A nanobody on the helices of a Halobacteriales HEPN domain

The surface we are looking at is built from helices, with a nonpolar patch of proline, isoleucine and alanine flanked by charged side chains, many of them acidic. It belongs to a MAE-28990/MAE-18760-like HEPN domain-containing protein from Halobacteriales, and our binder is a nanobody. Every structure and binding outcome here comes from a model, and none has been measured.

The target sequence is: MDPYCESAENLDRLRLKIGHLEEEWQEIYENWDDRENIRSVEEDIIPLIISTHAAIEDLTAHLILAFVVKDSFSERAFEYFYSGMSQSHRERLLVNCEILSNQTQGRISNFKGLRNDVAHGTFMQIGWHRDDVPKKMNDAFEVLNKFERAFTDREFIEEIYQGNNKI

The nanobody starts as: QVQLQESGGGLVQAGGSLRLSCVASGRTFGSYIMVWFRQAPGKERKFVAAIHGSRTTLAESVKGRFTISRDNAKNTVHLQMNSLKPEDTAVYYCHSADYSGTNQYWGKGTQVTVSS

Modelled complex:
Amino acid sequence: MDPYCESAENLDRLRLKIGHLEEEWQEIYENWDDRENIRSVEEDIIPLIISTHAAIEDLTAHLILAFVVKDSFSERAFEYFYSGMSQSHRERLLVNCEILSNQTQGRISNFKGLRNDVAHGTFMQIGWHRDDVPKKMNDAFEVLNKFERAFTDREFIEEIYQGNNKI
Amino acid sequence: QVQLQESGGGLVQAGGSLRLSCVASGRTFGSYIMVWFRQAPGKERKFVAAIHGSRTTLAESVKGRFTISRDNAKNTVHLQMNSLKPEDTAVYYCHSADYSGTNQYWGKGTQVTVSS
């Protein structure tokens, strides 16, 4: 069925990675209003934003393998989708194949805003006081949780293959 | 347990170059995120650059001047700093995060001073 997600070890690693990213976010968020040292917030959250964005990109490429590509070319196809295709093209492909919903793509786009703020330096100056940081982080984990279901929830996977549901 | 050690800092004239290195001892960190932060005197610590696998992120203030790279065989991350400005004067810190085990590590820092 899905050779790259069928191994119990690979599925456990995926769940563990997403779980650990989410645990770190929850620890930061639980102390959001009590953080008096903006430096500490930036030092904790910037690596998390970058790592969470990388996880979304990695899993987006794997969704193409899972729902678009046939078995016999998975490794070569993965290299193309992982290294040769941009994230926006991966998302566009999945949306146009009716595998990824516009809502989920919108959540990915909202989260990309935080990653861009890290690169532009604006987050480090005003990130603590940004009203939308928790919303954008929660968008990222809504995406990751849907991606996890698309690899682990047999009923959800079958509905996607049948065209009865989307990620 | 991972220990991070920065090197390559020093005094340089404006317009010059320096190459910082961060060596990890202990576990191999090829899949870990590696981040450079810097702290100017009297200022808060700021993001400079990150590398995660082959993906890099650079702060806008250093794009086109700084490059981050990784040598996994030597467990080393490099920050190539070109066209240095006095505003780049800071202590540069190497940081690593491993979200598979919730571990985070910091180096002790290396001083970079850019004279005008």

We number the nanobody straight along its chain, without an antibody scheme. At the outset, its CDR1 lies over the target's Pro47 and Ile50, CDR2 reaches toward Ala54, Glu57 and Asp58, and CDR3 meets His20 and Glu24. Each trial changes the best nanobody so far, which we call the template.

We begin with valine in place of Gly101, in CDR3. In terms of binding, this is a predicted step backward from the template. The glycine only grazes the target's His20, and the variant has no reliable pose, so contacts explain little. Perhaps the loop needs glycine's flexibility.

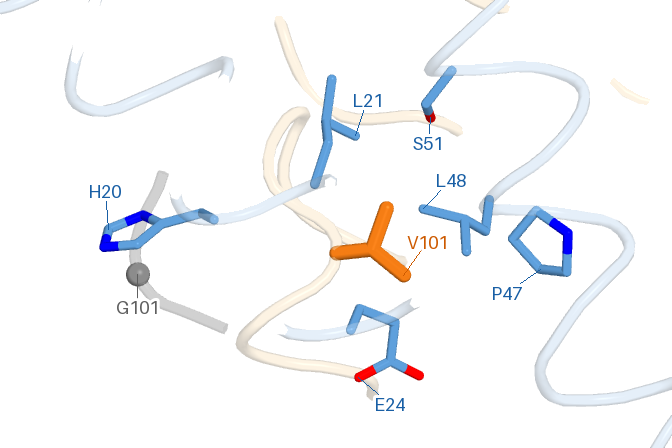
Valine in place of Gly101 is overlaid on the template's pose near the target's His20 and Glu24, with the old side chain gray, the new one orange and target residues blue. Each close-up shows one of several predicted models, with close polar atoms joined by dashes; the text goes by what most predictions agree on, which may be fewer bonds.

Next come glycine in place of His52 and serine in place of Thr57, both in CDR2. In this variant, predicted recognition of the target is far poorer than in the template. The histidine rests against the target's Ser51 and Ala54, while the threonine hydrogen-bonds to its Arg115 and touches Ala119. With both trimmed, the model cannot place the binder confidently.

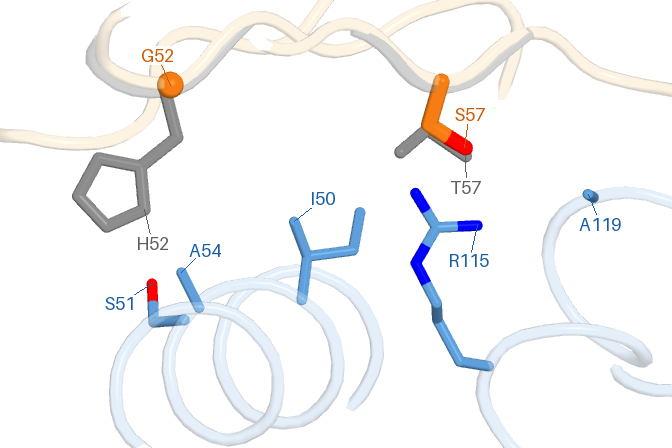
Glycine in place of His52 and serine in place of Thr57 are overlaid on the template's pose beside the target's Ser51, Ala54 and Arg115.

Now take glycine in place of His52 alone. In this model, it appears to leave the binder far worse at binding, again without a settled pose. So this change is enough by itself, probably because it removes the ring covering the target's Ser51 and Ala54 and loosens the loop.

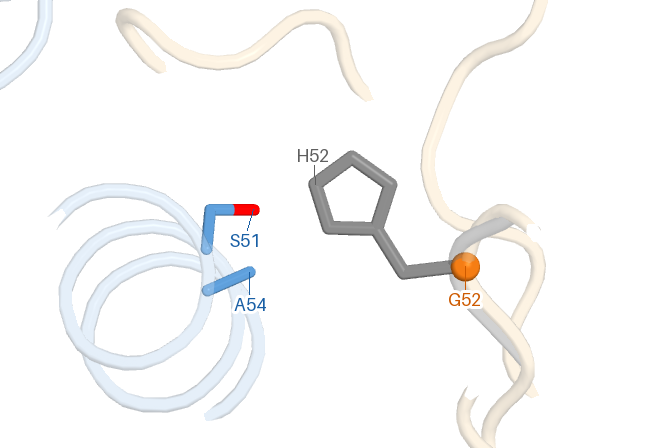
Glycine in place of His52 is overlaid on the template's pose by the target's Ser51 and Ala54.

The fourth trial puts tyrosine in place of Leu58 and asparagine in place of Ser100. For binding, the pair is computed to be a large step backward. The leucine hardly reaches the target's Ala119, and the serine's backbone hydrogen-bonds to its His20. No dependable pose emerges, and we cannot divide the blame.

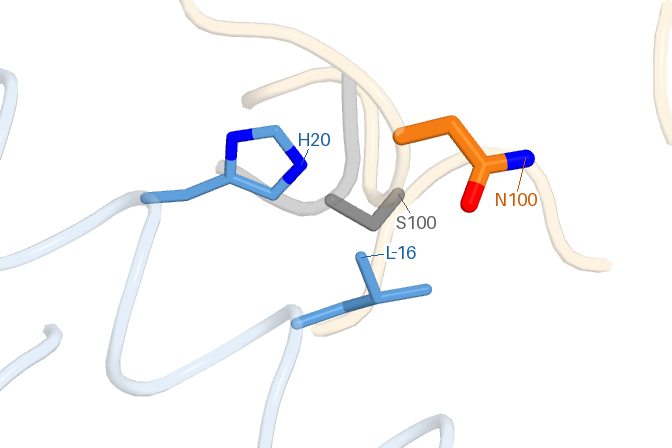
Asparagine in place of Ser100 is shown with the target's Leu16 and His20.

We turn to alanine in place of Ile33, in CDR1, together with asparagine in place of Ser100. Here, modelled recognition is improved over the template. Like the isoleucine, the alanine packs against the target's Pro47 and Ile50, and its backbone adds a hydrogen bond to Ser51. The asparagine gives up serine's bond to the target's His20 and finds no lasting partner.

Elsewhere, the binder's Phe37 gains contact with the target's Ile46, and its Thr57 with Ile50, although salt bridges to the target's Glu43 and Glu57 go. A smaller residue at 33 may let the nanobody settle closer, but neither change is tested alone. Both go into the template.

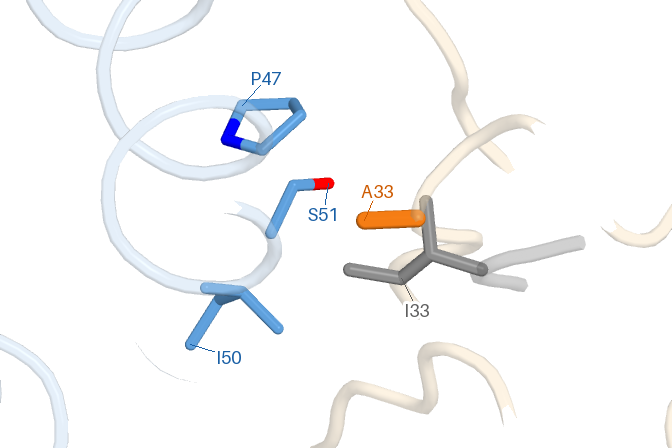
Alanine in place of Ile33 is shown with the target's Pro47, Ile50 and Ser51.

On this template we revisit glycine in place of His52 with serine in place of Thr57. The pair appears to leave the modelled binder much worse at binding, with no trustworthy pose. The histidine now hydrogen-bonds to the target's Ser51 as well as packing there, and the threonine leans on its Ile50. The earlier gains evidently cannot make up for trimming them.

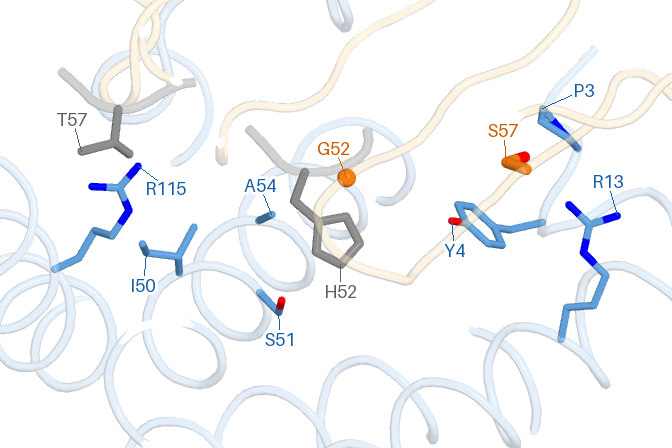
Glycine in place of His52 and serine in place of Thr57 are shown with the target's Ile50, Ser51, Ala54 and Arg115.

Then we have proline in place of Arg55, with serine in place of Thr57. In binding terms, this is a large predicted setback, and the pose is uncertain. The arginine lies along the target's Ala54 and Glu57, forms a salt bridge with Asp58 and hydrogen-bonds to the backbone of Tyr82. Proline has neither the reach nor the charge for that, though the serine may also contribute.

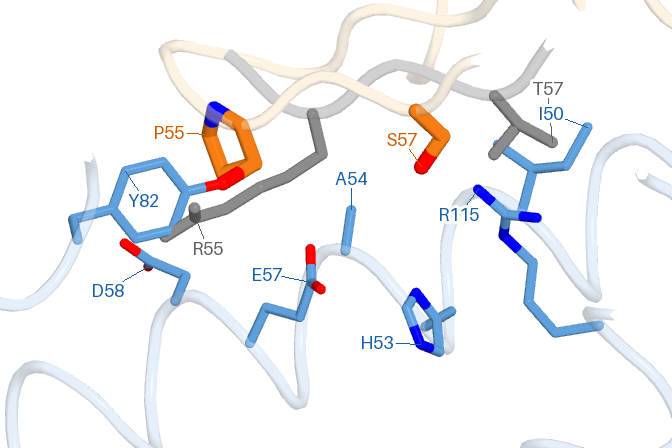
Proline in place of Arg55 and serine in place of Thr57 are shown with the target's Ile50, Glu57, Asp58 and Tyr82.

Consider isoleucine in place of Ala50 and phenylalanine in place of Asn100. In this variant, recognition is expected to be far poorer, and no convincing complex forms. The binder's Ala50 already touches the target's Ile50, so a branched side chain might crowd it. The asparagine has no steady contact to lose, but an exposed aromatic ring could bring its own cost.

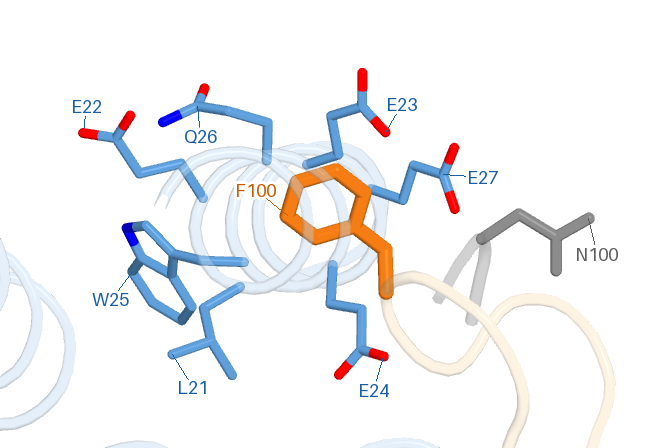
Phenylalanine in place of Asn100 is overlaid on the template's pose near the target's Leu21, Glu24 and Glu27.

The ninth trial is asparagine in place of Tyr99, in CDR3. In the model, this leaves the binder far worse at binding. The tyrosine packs against the target's Glu24, while the variant lacks a clear pose. A short polar side chain may offer too little greasy bulk to seat this loop.

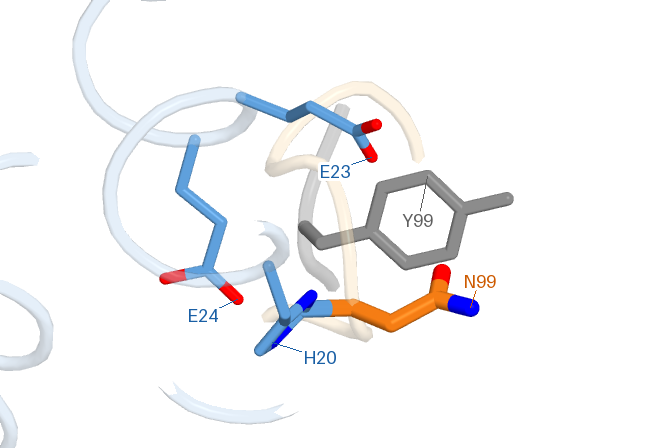
Asparagine in place of Tyr99 is shown with the target's His20, Glu23 and Glu24.

Back in CDR2, we try asparagine in place of Arg55, alone. For predicted binding, it is a long step backward, and the model settles on no pose. Asparagine is short and neutral, so it presumably cannot replace arginine's bridge to the target's Asp58 or its reach to Tyr82.

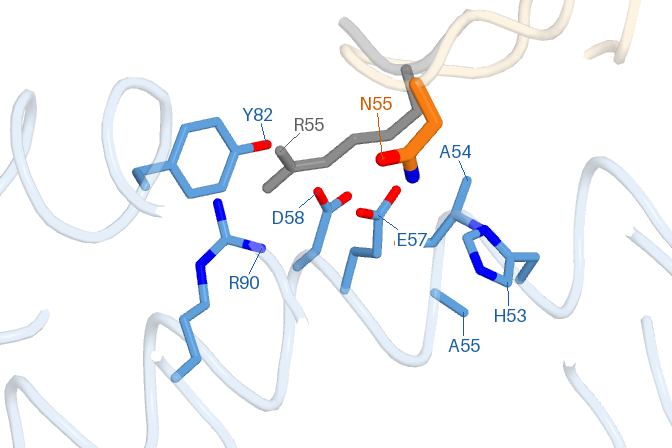
Asparagine in place of Arg55 is overlaid on the template's pose among the target's Glu57, Asp58, Tyr82 and Arg90.

Now comes lysine in place of Gln104, in CDR3. In this variant, computed recognition is greatly improved over the template. The glutamine packs against the target's Asp44 and hydrogen-bonds to it. Lysine keeps the packing and trades that bond for a salt bridge with the target's Glu24, while the binder's Tyr99 shifts from Glu24 to a backbone hydrogen bond with His20. A positive charge between two acidic groups is the likely explanation, and the lysine joins the template.

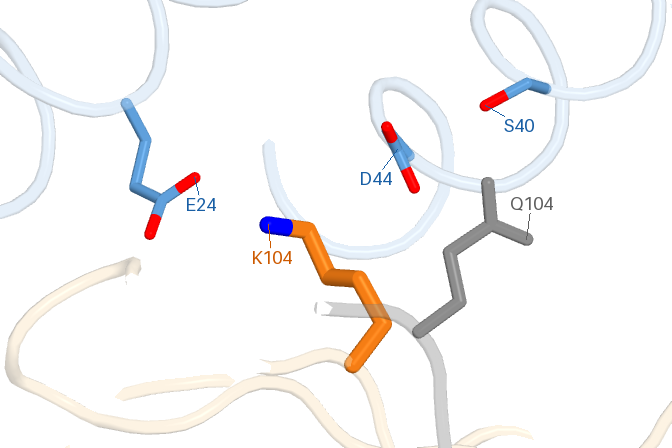
Lysine in place of Gln104 is shown with the target's Glu24, Ser40 and Asp44.

We move to asparagine in place of Ser31, in CDR1. In this model, the binder appears no better or worse at binding. Serine skims the target's Lys17, His20 and Ser51, and asparagine skims only Lys17. Little seems to hang on such light contacts, and the serine stays.

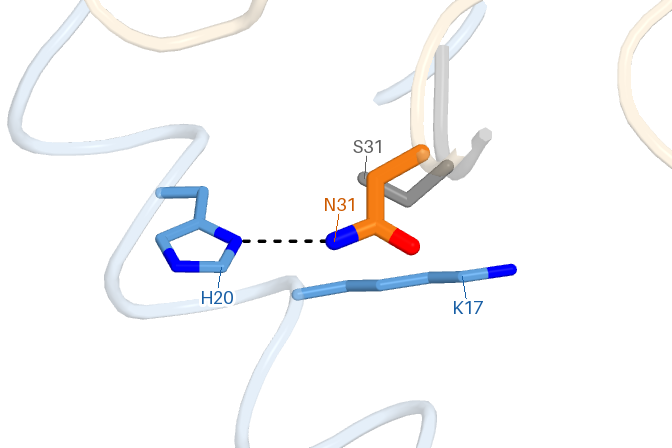
Asparagine in place of Ser31 is shown with the target's Lys17 and His20.

The next pair is leucine in place of Ala59 and leucine in place of Tyr99. In terms of predicted binding, this is neither a gain nor a loss. Position 59 only brushes the target around Ala119, before and after. Leu99 keeps the backbone bond to the target's His20, and the binder's Asn100 takes over the packing there. In this setting the aromatic ring looks dispensable, perhaps because leucine retains nonpolar bulk that asparagine lacks. Neither change is kept.

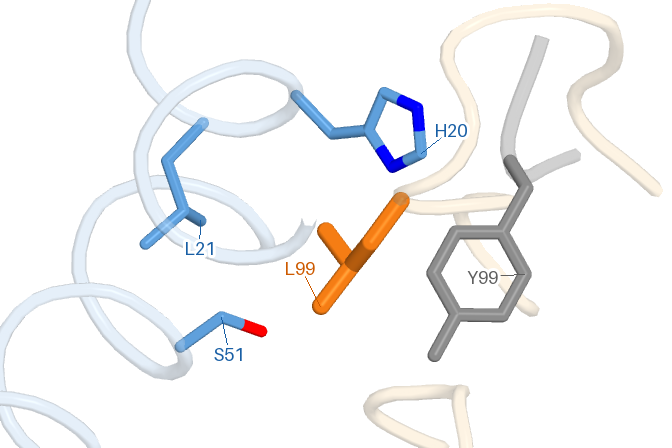
Leucine in place of Tyr99 is shown with the target's His20, Leu21 and Ser51.

What about histidine in place of Arg55? In this variant, modelled recognition is poorer than in the template. Histidine fits the site, hydrogen-bonding to the target's Glu57, Asp58 and Tyr82. But the salt bridge is gone, as is the bond from the binder's Tyr99 to the target's His20. Hydrogen bonds from a largely neutral ring seem an incomplete substitute for arginine's charge.

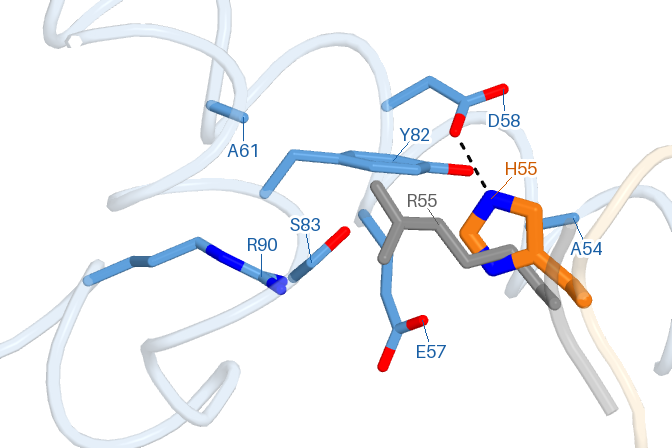
Histidine in place of Arg55 is shown with the target's Ala54, Glu57, Asp58 and Tyr82.

We follow with arginine in place of Tyr32 and arginine in place of Ser54. Together they appear to leave predicted binding about where it is. Arg32 loses tyrosine's faint contact with the target's His20 and Ser51. Arg54 goes well beyond serine's light touch, bridging to the target's Glu79, packing on Tyr82 and hydrogen-bonding to Ser83. Yet the binder's Tyr99 loses its bond to the target's His20, so gains and losses may cancel. The template stands.

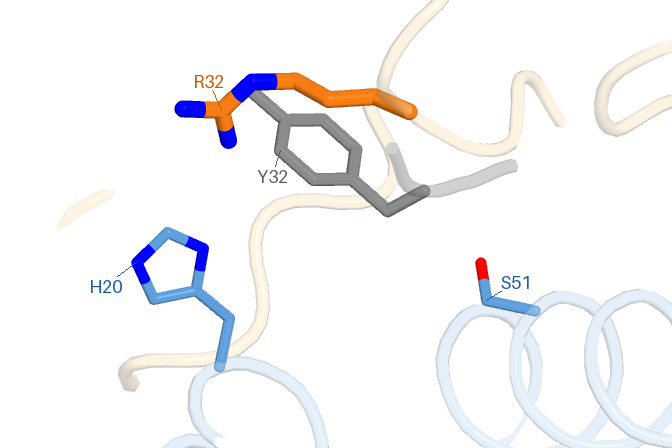
Arginine in place of Tyr32 is shown with the target's His20 and Ser51.

Here is lysine in place of Arg55, with arginine in place of Leu58. For binding, the model makes this a large step backward. Lysine bridges to the target's Glu57 but gives up its Asp58 and Tyr82, and position 58 still hardly meets the target. The binder's Ala33 and Thr57 both leave the target's Ile50, and Ala33 loses its bond to Ser51. Charge alone may be insufficient at 55, though Arg58 could share the blame.

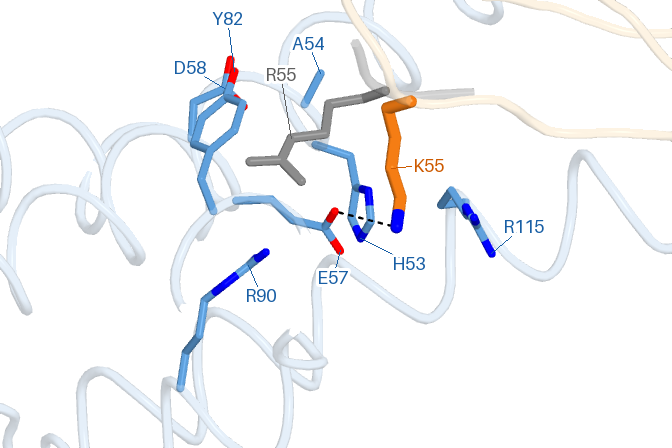
Lysine in place of Arg55 is shown with the target's Glu57, Asp58, Tyr82 and Arg90.

Now take tyrosine in place of Ser31 and serine in place of Thr57. In this variant, predicted recognition is far poorer than in the template. Tyrosine gains packing against the target's Lys17 and His20, but serine, lacking threonine's methyl group, scarcely reaches its Ile50. The binder's His52 and Tyr99 also lose their hydrogen bonds to the target's Ser51 and His20. Either change could be responsible.

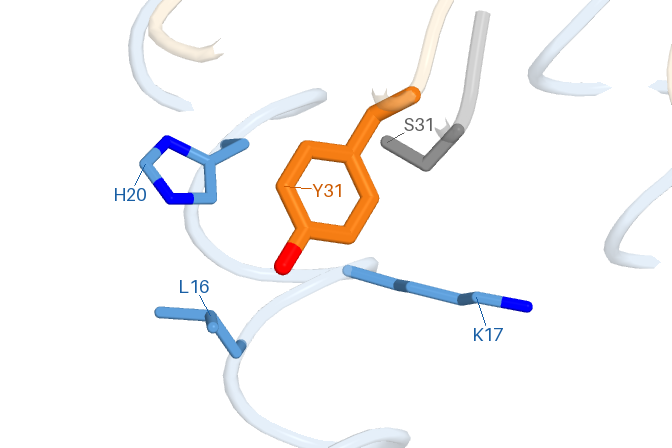
Tyrosine in place of Ser31 is shown with the target's Leu16, Lys17 and His20.

The best design overall therefore carries alanine in place of Ile33, asparagine in place of Ser100 and lysine in place of Gln104. It is predicted to bind far better than the starting nanobody, with moderate confidence in the interface.

Its sequence is: QVQLQESGGGLVQAGGSLRLSCVASGRTFGSYAMVWFRQAPGKERKFVAAIHGSRTTLAESVKGRFTISRDNAKNTVHLQMNSLKPEDTAVYYCHSADYNGTNKYWGKGTQVTVSS

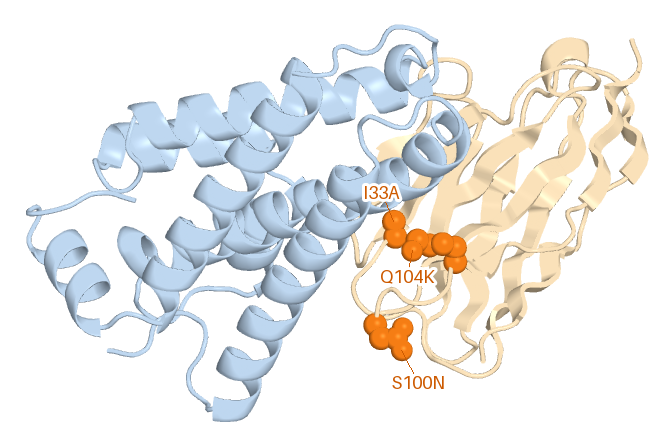
The whole final complex shows the target in pale blue and the binder in pale orange, with side chains that differ from the start as orange spheres.

So what does this target want? The predictions favor a close fit over its Ile46, Pro47 and Ile50, supplied by the binder's small Ala33 and Ala50, along with Val35, Thr57 and the framework's Phe37 and Phe47. They favor histidine at binder position 52, against the target's Ser51 and Ala54. And they favor positive charges on either side, with the binder's Arg55 reaching the target's Asp58 and Tyr82, and its Lys104 between the target's Glu24 and Asp44. Binder position 99 seems to need a sizeable hydrophobic residue, with its backbone near the target's His20.

The same predictions argue against glycine at binder position 52, asparagine at 99, valine at 101 and every replacement tried for Arg55. Serine at 57, bulk at 50 and changes at 58 are suspect too, though each is seen only alongside another change. Extra contacts at the rim bring no predicted gain in these trials, so the model's preference is to preserve the central fit and meet the flanking acids with well-placed positive charges.